# Mutating a nanobody against a GNAT family acetyltransferase

The target, a GNAT family acetyltransferase from Paenibacillaceae: MTVTIAQTDEQISATFAIMKQLRPHLAEDAYVQTIRSLQEQGYRLAVIFAQGEAKAAAGYRIGANLAWGRFLYVDDLITDEASRASGYAGELMDWLDEEALRAGCQSMYLDSGVQRHDAHRFYLKRRMRIAAHHFDRVY

The starting nanobody (VHH): QVQLQESGGGLVQPGGSLRLSCAASGSISSFLWTGWYRQAPGKQRELVAAILSDGVTNYADSVKGRFTISRDNAKNTVYLQMNSLKPEDTAVYYCTAKIRYGGDLYWGQGTQVTVSS

Modelled complex:
Amino acid sequence: MTVTIAQTDEQISATFAIMKQLRPHLAEDAYVQTIRSLQEQGYRLAVIFAQGEAKAAAGYRIGANLAWGRFLYVDDLITDEASRASGYAGELMDWLDEEALRAGCQSMYLDSGVQRHDAHRFYLKRRMRIAAHHFDRVY
Amino acid sequence: QVQLQESGGGLVQPGGSLRLSCAASGSISSFLWTGWYRQAPGKQRELVAAILSDGVTNYADSVKGRFTISRDNAKNTVYLQMNSLKPEDTAVYYCTAKIRYGGDLYWGQGTQVTVSS
């Protein structure tokens, strides 16, 4: 399987259907423009295409802060519901591991909602550890 | 299951060279990436060099220009050529590999490199 970084409007648009499964609030007519705006801030969208369709996607950023040094942060990780037994999430995570090394990152981070039990099992099976509590405040 | 066996460590004077070898069970072409970590006494283990699935190499700043990682897929062997060795390079060196879809790194038993006058 080949991972493609989405660069064209067509490549970005092709990921809408699966990203909406993860982010139900997304509107189709604003999606490409939203991704472009995030890309201007360093967001990158890695995609697995199969049979001309987007089957899985990962949104991530390369950054640095005092606590973590240089890191790769996974903002979004989604596999199309109909394709979840096909190993696409594992392929994306392997690609992200290599991307982190390629970019000189010291670590990879992500947060996963407490309700996403299958995702938690997936990350723990890959030997990621629970490193901190995520706290939010909504205004 | 993957097994990794290092060889080539030893005692060497500052400025000298060593070449570490890592023999792998099975085909190293199936690995996601392979590399070398080192651990000096009282310090945390650190990644020294890695070679990715596409052949791209990555090095710790402390060894850039002095160490070279390479692999020979036909021999199922990964190498670390260490030149211009310094006392600070004294450590146990571990061959490591990550297989596709795997969680943990596979580790060799380690080989001691000692740089001393």
């Amino acid at each position: 399987m080949t991972v493609t970084i989405a660069q064209t409007d067509e490549q970005i648009s092709a990921t809408f259907a699966i990203m909406k499964q993860l982010r139900p609030h997304l509107a189709e007519d604003a999606y490409v423009q939203t991704i472009r705006s995030l890309q201007e801030q360093g967001y990158r969208l890695a995609v697995i295409f199969a049979q001309g369709e987007a089957k899985a996607a990962a949104g991530y950023r390369i950054g640095a802060n005092l606590a973590w040094g240089r890191f790769l942060y996974v903002d979004d990780l989604i596999t199309d519901e109909a394709s979840r037994a096909s190993g696409y999430a594992g392929e994306l995570m392997d690609w992200l591991d290599e991307e982190a090394l390629r970019a000189g990152c010291q670590s990879m981070y992500l947060d996963s909602g407490v309700q996403r039990h299958d995702a938690h099992r997936f990350y723990l099976k890959r030997r990621m550890r629970i490193a901190a509590h995520h706290f939010d405040r909504v205004y | 299951q993957v097994q990794l066996q290092e060889s080539g460590g030893g005692l060497v004077q500052p400025g000298g060279s060593l070449r570490l070898s890592c023999a792998a069970s099975g085909s190293i072409s199936s690995f996601l990436w392979t590399g070398w970590y080192r651990q000096a006494p009282g310090k945390q283990r650190e990644l020294v060099a890695a070679i990715l699935s596409d052949g791209v190499t990555n090095y710790a700043d402390s060894v850039k220009g002095r160490f070279t990682i390479s692999r020979d897929n036909a021999k199922n062997t990964v190498y670390l050529q260490m030149n211009s060795l310094k006392p600070e390079d004294t450590a146990v060196y571990y061959c490591t590999a990550k297989i596709r879809y795997g969680g943990d790194l596979y580790w060799g038993q380690g080989t001691q490199v000692t740089v001393s006058s």

The site centred on a target helix carrying an acidic stretch, E91, D94, D97 and E98, followed by L101 and R102, with the target's R126 and R127 nearby. The nanobody's CDR1 lay over the middle of this helix, CDR2 covered the L101 end, and CDR3 reached both the E91 end and R127. Numbering is sequential along each chain and follows no antibody scheme. All structures and effects described here were computed, and none was tested experimentally.

## L32Y and Y101L

The starting nanobody served as the working design. The first variant combined L32Y, at a leucine resting against target D94 and E98, with Y101L, at a tyrosine that lay on target G90 and E91 and hydrogen-bonded to E91. Predicted binding was far weaker. No reliable pose emerged, and the two effects could not be separated.

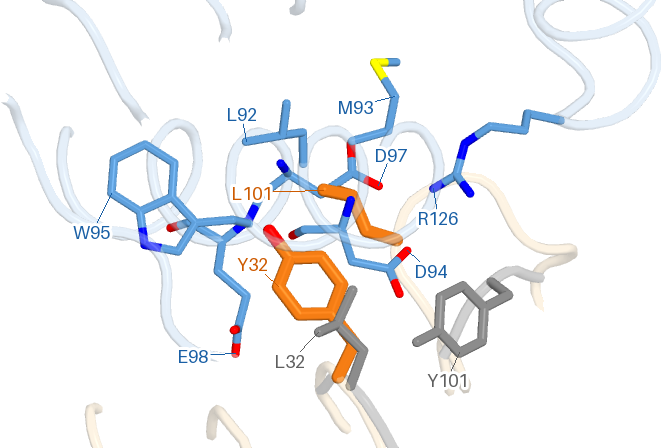
Y101L and L32Y overlaid on the earlier pose, with old side chains gray, new ones orange, and target residues, including D94, W95 and E98, blue. Only one of the repeated predictions is pictured each time, with dashes for its possible hydrogen bonds; the description keeps to bonds found in a majority of the models.

## N58L and G103S

Binder N58 hydrogen-bonded to the backbone of target L101, while binder G103 only grazed target R126 and R127. With N58L and G103S, predicted affinity was essentially unchanged, and neither was kept. The leucine settled against target L101 and R102, and the serine against R126 and R127. The added packing may have offset the lost hydrogen bond.

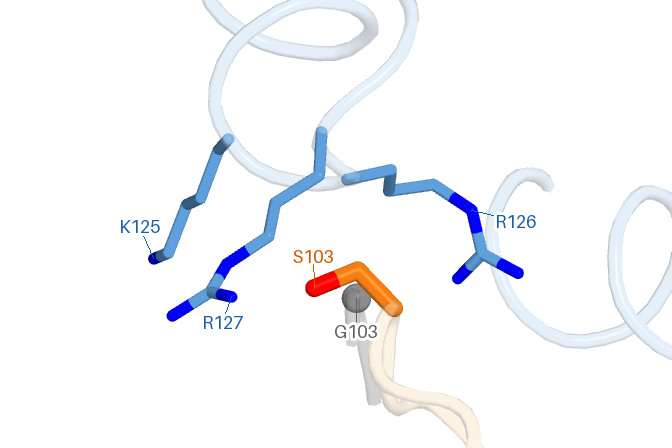
G103S beside target K125, R126 and R127.

## Y101S

Y101S removed the binder's aromatic ring from target G90 and E91, leaving a hydroxyl on a much shorter side chain. This variant was predicted to bind more weakly. Its placement was uncertain, but serine probably could not replace the ring's packing in this setting.

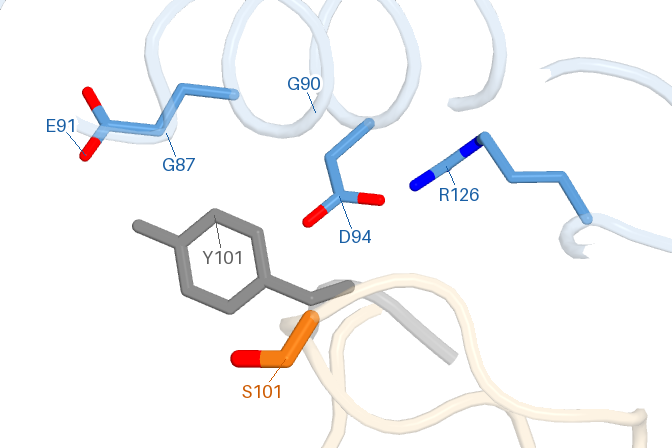
Y101S near target G90, E91 and D94.

## K98G

Binder K98 formed a salt bridge with target D97 while sitting near the like charge of target R126. K98G, which deleted that side chain, was expected to hurt badly. There was no dependable pose to inspect; the lost salt bridge and a more flexible CDR3 were both plausible causes.

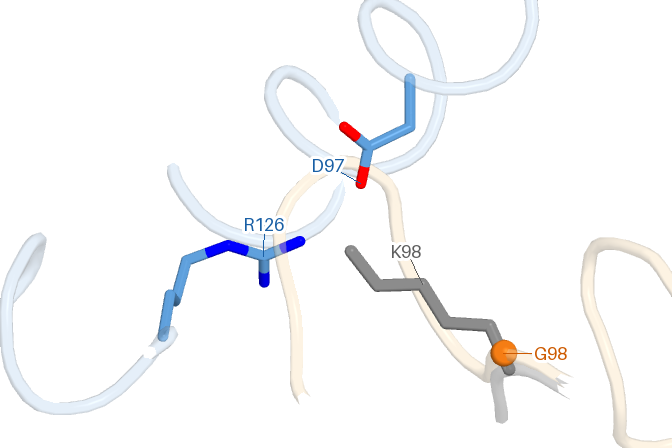
K98G overlaid on the earlier pose, with target D97 and R126.

## G103L

G103L put a bulky hydrophobic group where the binder's glycine had just brushed target R126 and R127. Predicted affinity was much lower, and the complex was poorly defined. Since serine had been tolerated alongside N58L, leucine may simply have been too large.

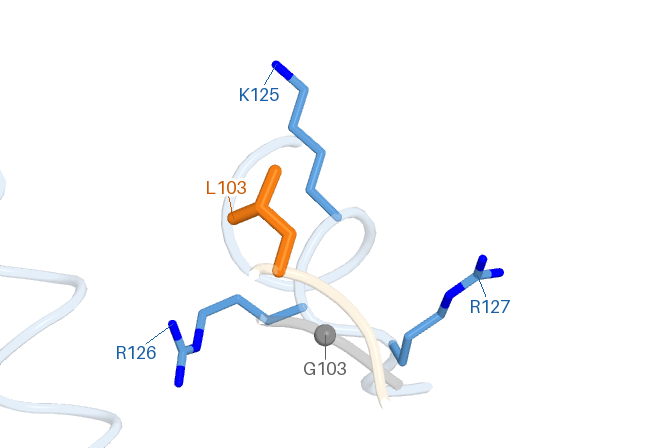
G103L with target K125, R126 and R127.

## G103P

The same glycine, at the edge of the target's arginine pair, next became proline. The predicted effect was strongly negative, again without a trustworthy pose. Proline restricts the backbone and may have prevented CDR3 from taking the shape it needed.

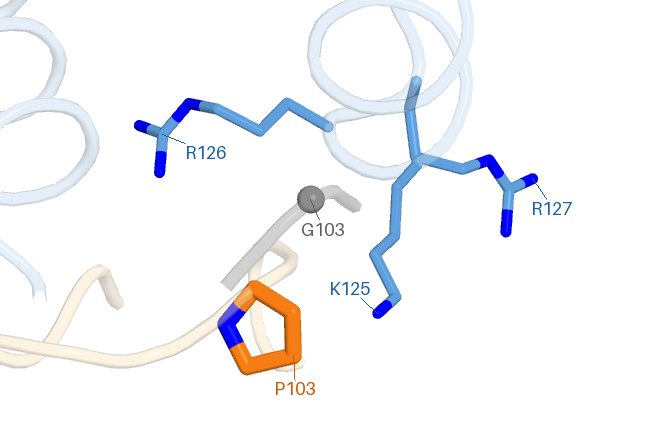
G103P next to target K125, R126 and R127.

## K98M

K98M kept a long side chain on the binder but removed the charge that paired with target D97. Predicted binding was far weaker, and the nanobody could not be placed reliably. Taken with K98G, this suggested that the positive charge mattered, despite target R126 nearby.

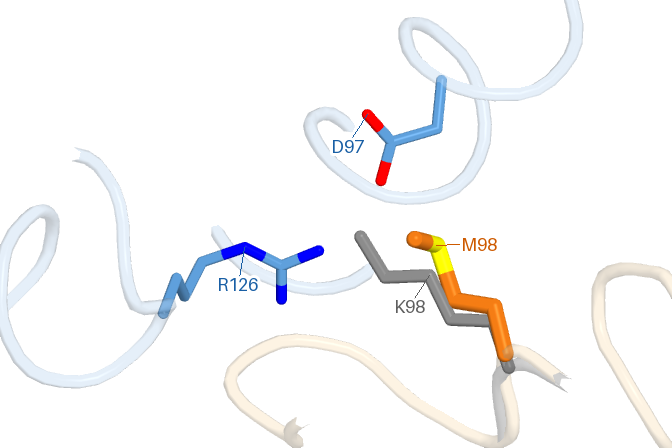
K98M laid onto the earlier pose near target D97 and R126.

## L32I and K98D

L32I moved the branch point of the side chain touching target D94 and E98, and K98D reversed the charge facing target D97. The pair was predicted to bind much more weakly. No convincing pose resulted. Repulsion from D97 would fit the other lysine replacements, although the isoleucine's share remained unknown.

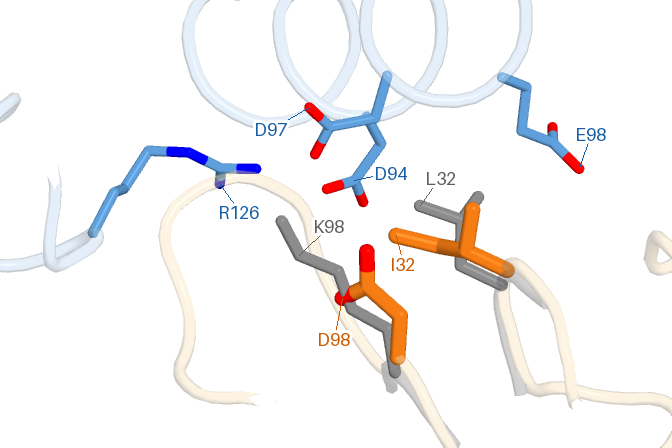
L32I and K98D on the earlier pose, with target D94, D97, E98 and R126.

## L52Y

Binder L52 nestled among target E98, L101 and R102. Enlarging it with L52Y had a strongly negative predicted effect, so the starting sequence remained the working design. The variant's geometry was unresolved, but the ring may have overfilled a space suited to leucine.

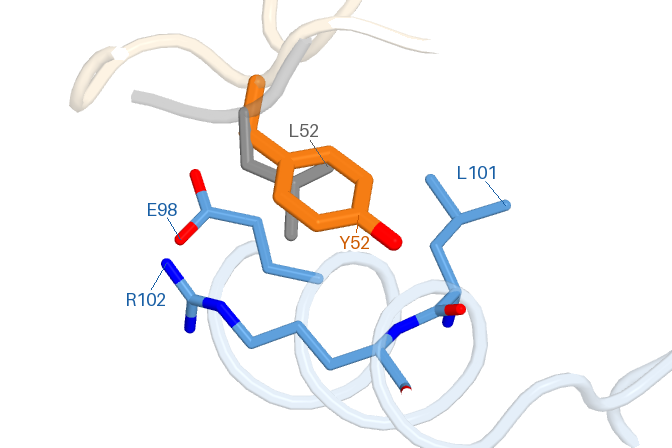
L52Y among target E98, L101 and R102.

## L32R and Y101S

L32R placed a positive charge where leucine had touched target D94 and E98, while Y101S again took the ring off target G90 and E91. This variant was predicted to bind more tightly and became the working design.

The pose shifted. Binder R32 formed salt bridges with target E91 and E98, and binder S101 hydrogen-bonded to E91. The nanobody's W33, V56 and Q44 gained contacts with target E98, R102 and R129, respectively, while its S53 lost hydrogen bonding to E98 and its K98 lost the bridge to D97. Because Y101S alone had been unfavorable, the arginine appeared to make the difference, probably by complementing the acidic helix. Whether it needed the serine to make room was not tested.

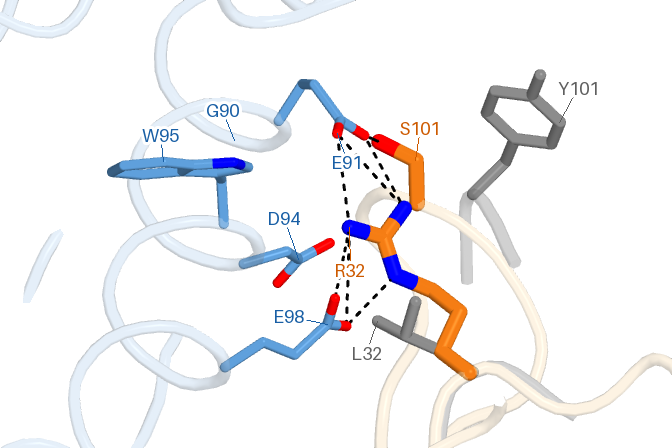
Y101S and L32R, with the old binder laid onto the new pose, near target G90, E91, D94, W95 and E98.

## N58Y

In the shifted pose, binder N58 touched target L101 and hydrogen-bonded to the backbone of L101 and C105. Replacing it with tyrosine gave higher predicted affinity, and N58Y joined L32R and Y101S in the working design. The ring lay against target L101 and G104, while binder Q44 lost its hydrogen bond to target R129. A broad, flat side chain seemed to cover the end of the helix well enough to outweigh the polar contacts given up.

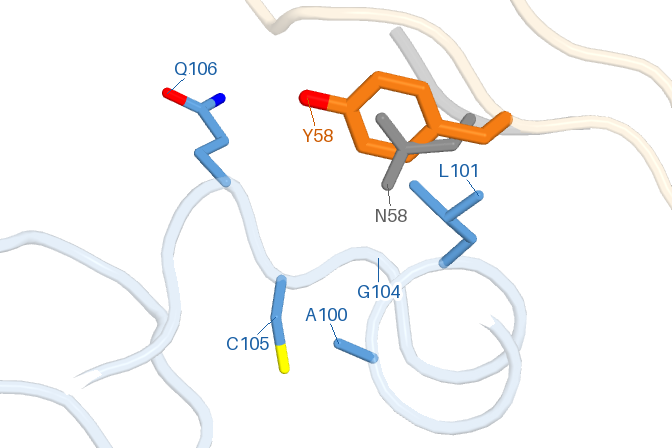
N58Y beside target L101, G104, C105 and Q106.

## D54E and Y58D

D54E lengthened the binder carboxylate paired with target R102, and Y58D exchanged the ring on target L101 and G104 for a small acid. Together they were expected to hurt severely. No clear pose was obtained. A charge on that largely nonpolar patch was a likely liability, but the longer glutamate could also have contributed.

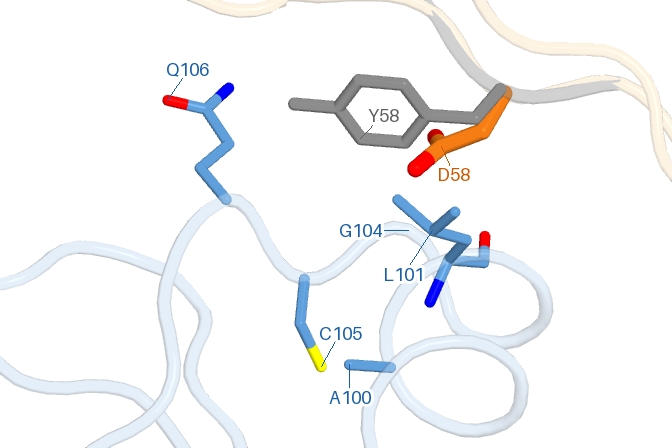
Y58D overlaid on the earlier pose, with target L101, G104, C105 and Q106.

## L52D and Y58L

L52D put an acid in place of the leucine lodged against target E98, L101 and R102, while Y58L replaced the ring covering L101 and G104. Predicted affinity was far lower, with no credible pose. Leucine at binder position 58 had been tolerated earlier, so suspicion fell on the aspartate beside target E98, though this variant did not isolate it.

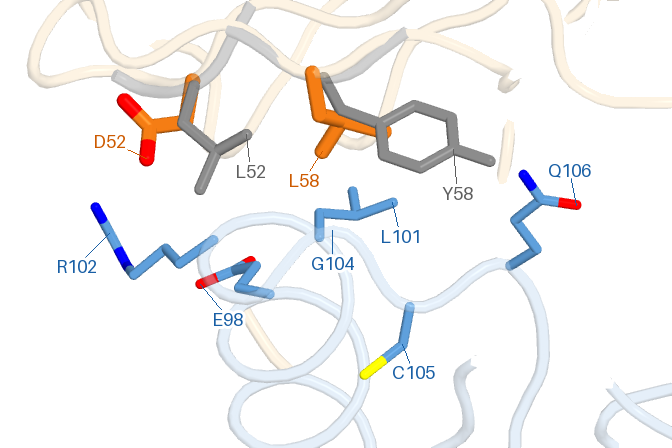
Y58L and L52D on the earlier pose, near target E98, L101, R102 and G104.

## R32K

R32K preserved the charge of the binder arginine that bridged target E91 and E98. The variant was predicted to bind far more weakly. Lysine still leaned on E98 but formed neither salt bridge, and binder S101 lost its hydrogen bond to E91. New contacts from binder Q44 and L47 did not compensate. Arginine's reach and broad guanidinium group were probably needed to span the glutamates.

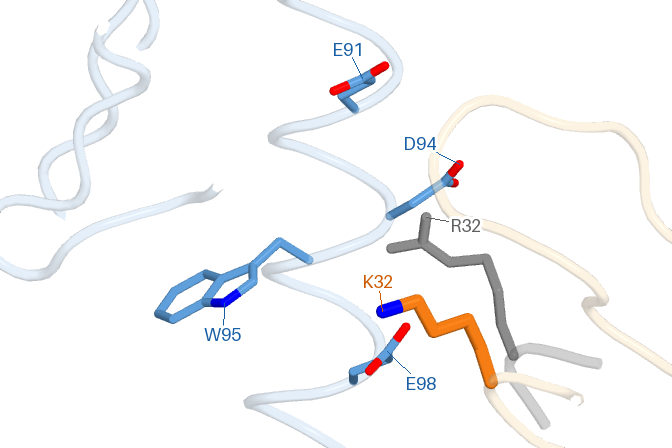
R32K with target E91, D94, W95 and E98.

## S101A

S101A removed the binder hydroxyl that hydrogen-bonded to target E91. Predicted binding was much weaker. Alanine still touched E91, but binder R32 lost its salt bridge there and binder W33 came off target L101, even as framework contacts formed elsewhere. The hydroxyl may have helped hold E91 in position for the arginine.

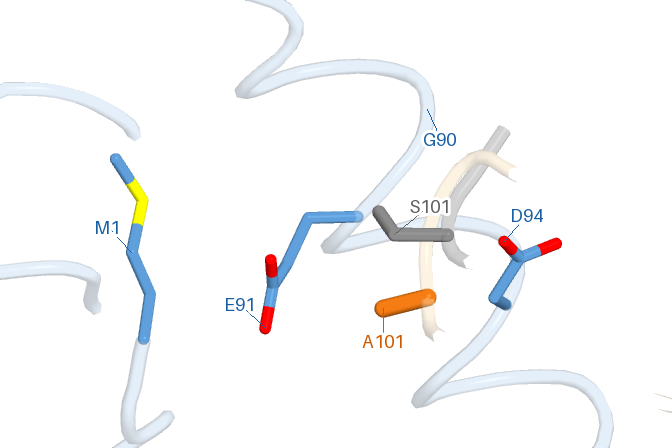
S101A near target M1, G90, E91 and D94.

## S101E

The same serine, the hydrogen-bond partner of target E91, was then changed to glutamate. The predicted effect was negative. The new side chain made only glancing contact with target M1, E91 and D94, and binder W33 lost its packing against target E98. An acid was presumably a poor partner for these carboxylates, although the contacts did not explain why it cost less than alanine.

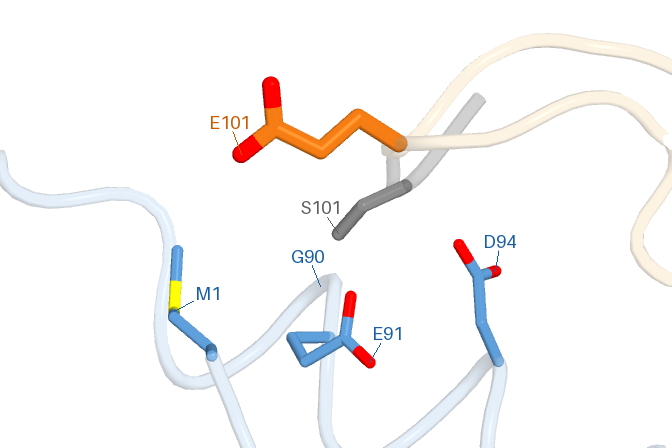
S101E beside target M1, G90, E91 and D94.

## R32F and Y58N

R32F replaced the arginine spanning target E91 and E98 with an uncharged ring, and Y58N restored asparagine where tyrosine had covered target L101 and G104. Predicted affinity was much lower, and the pose was undetermined. Asparagine had supported a defined complex in the L32R and Y101S variant, which differed from this one only at position 32. Much of the damage therefore probably came from losing the arginine.

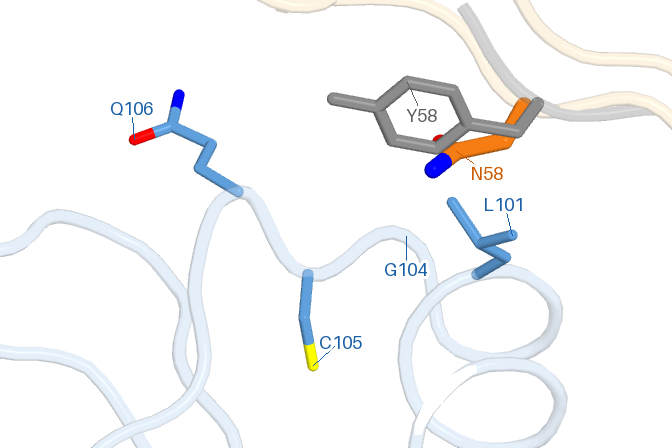
Y58N with target L101, G104, C105 and Q106.

## The final design and what the target favors

The best design carried L32R, N58Y and Y101S: QVQLQESGGGLVQPGGSLRLSCAASGSISSFRWTGWYRQAPGKQRELVAAILSDGVTYYADSVKGRFTISRDNAKNTVYLQMNSLKPEDTAVYYCTAKIRSGGDLYWGQGTQVTVSS

Its predicted binding was far stronger than that of the starting nanobody, and its interface was modelled with confidence.

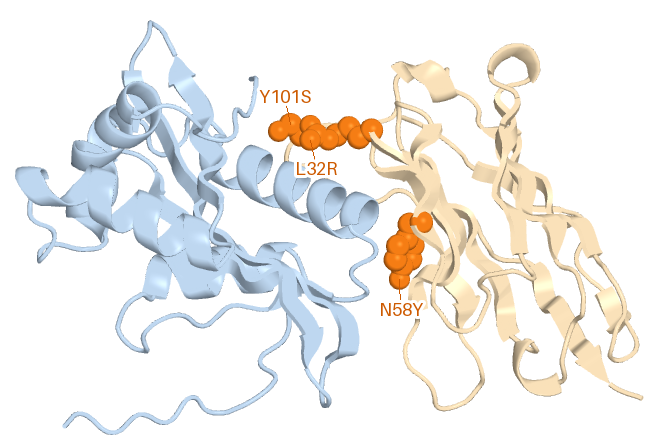
The final complex, with the target pale blue, the binder pale orange, and the L32R, N58Y and Y101S side chains as orange spheres.

Along the target's acidic stretch, the predictions favored precisely placed positive charge and hydrogen-bond donors. That meant arginine at binder position 32, spanning target E91 and E98, and serine at 101, bonding to E91 and favored only in the arginine's company. They also favored keeping binder K98, which paired with target D97 at first and D94 in the final complex, though it was varied only in the starting design.

At the other end of the helix, the predictions favored close packing around target L101, with leucine at binder position 52 and tyrosine at 58. Binder W33 added packing and D54 paired with target R102, but neither was mutated on its own.

The models argued against lysine or phenylalanine at binder position 32, alanine or glutamate at 101, loss of the charge at 98, tyrosine at 52, and leucine or proline at 103. Acids at 52 and 58 also looked best avoided, although that evidence came only from paired mutations.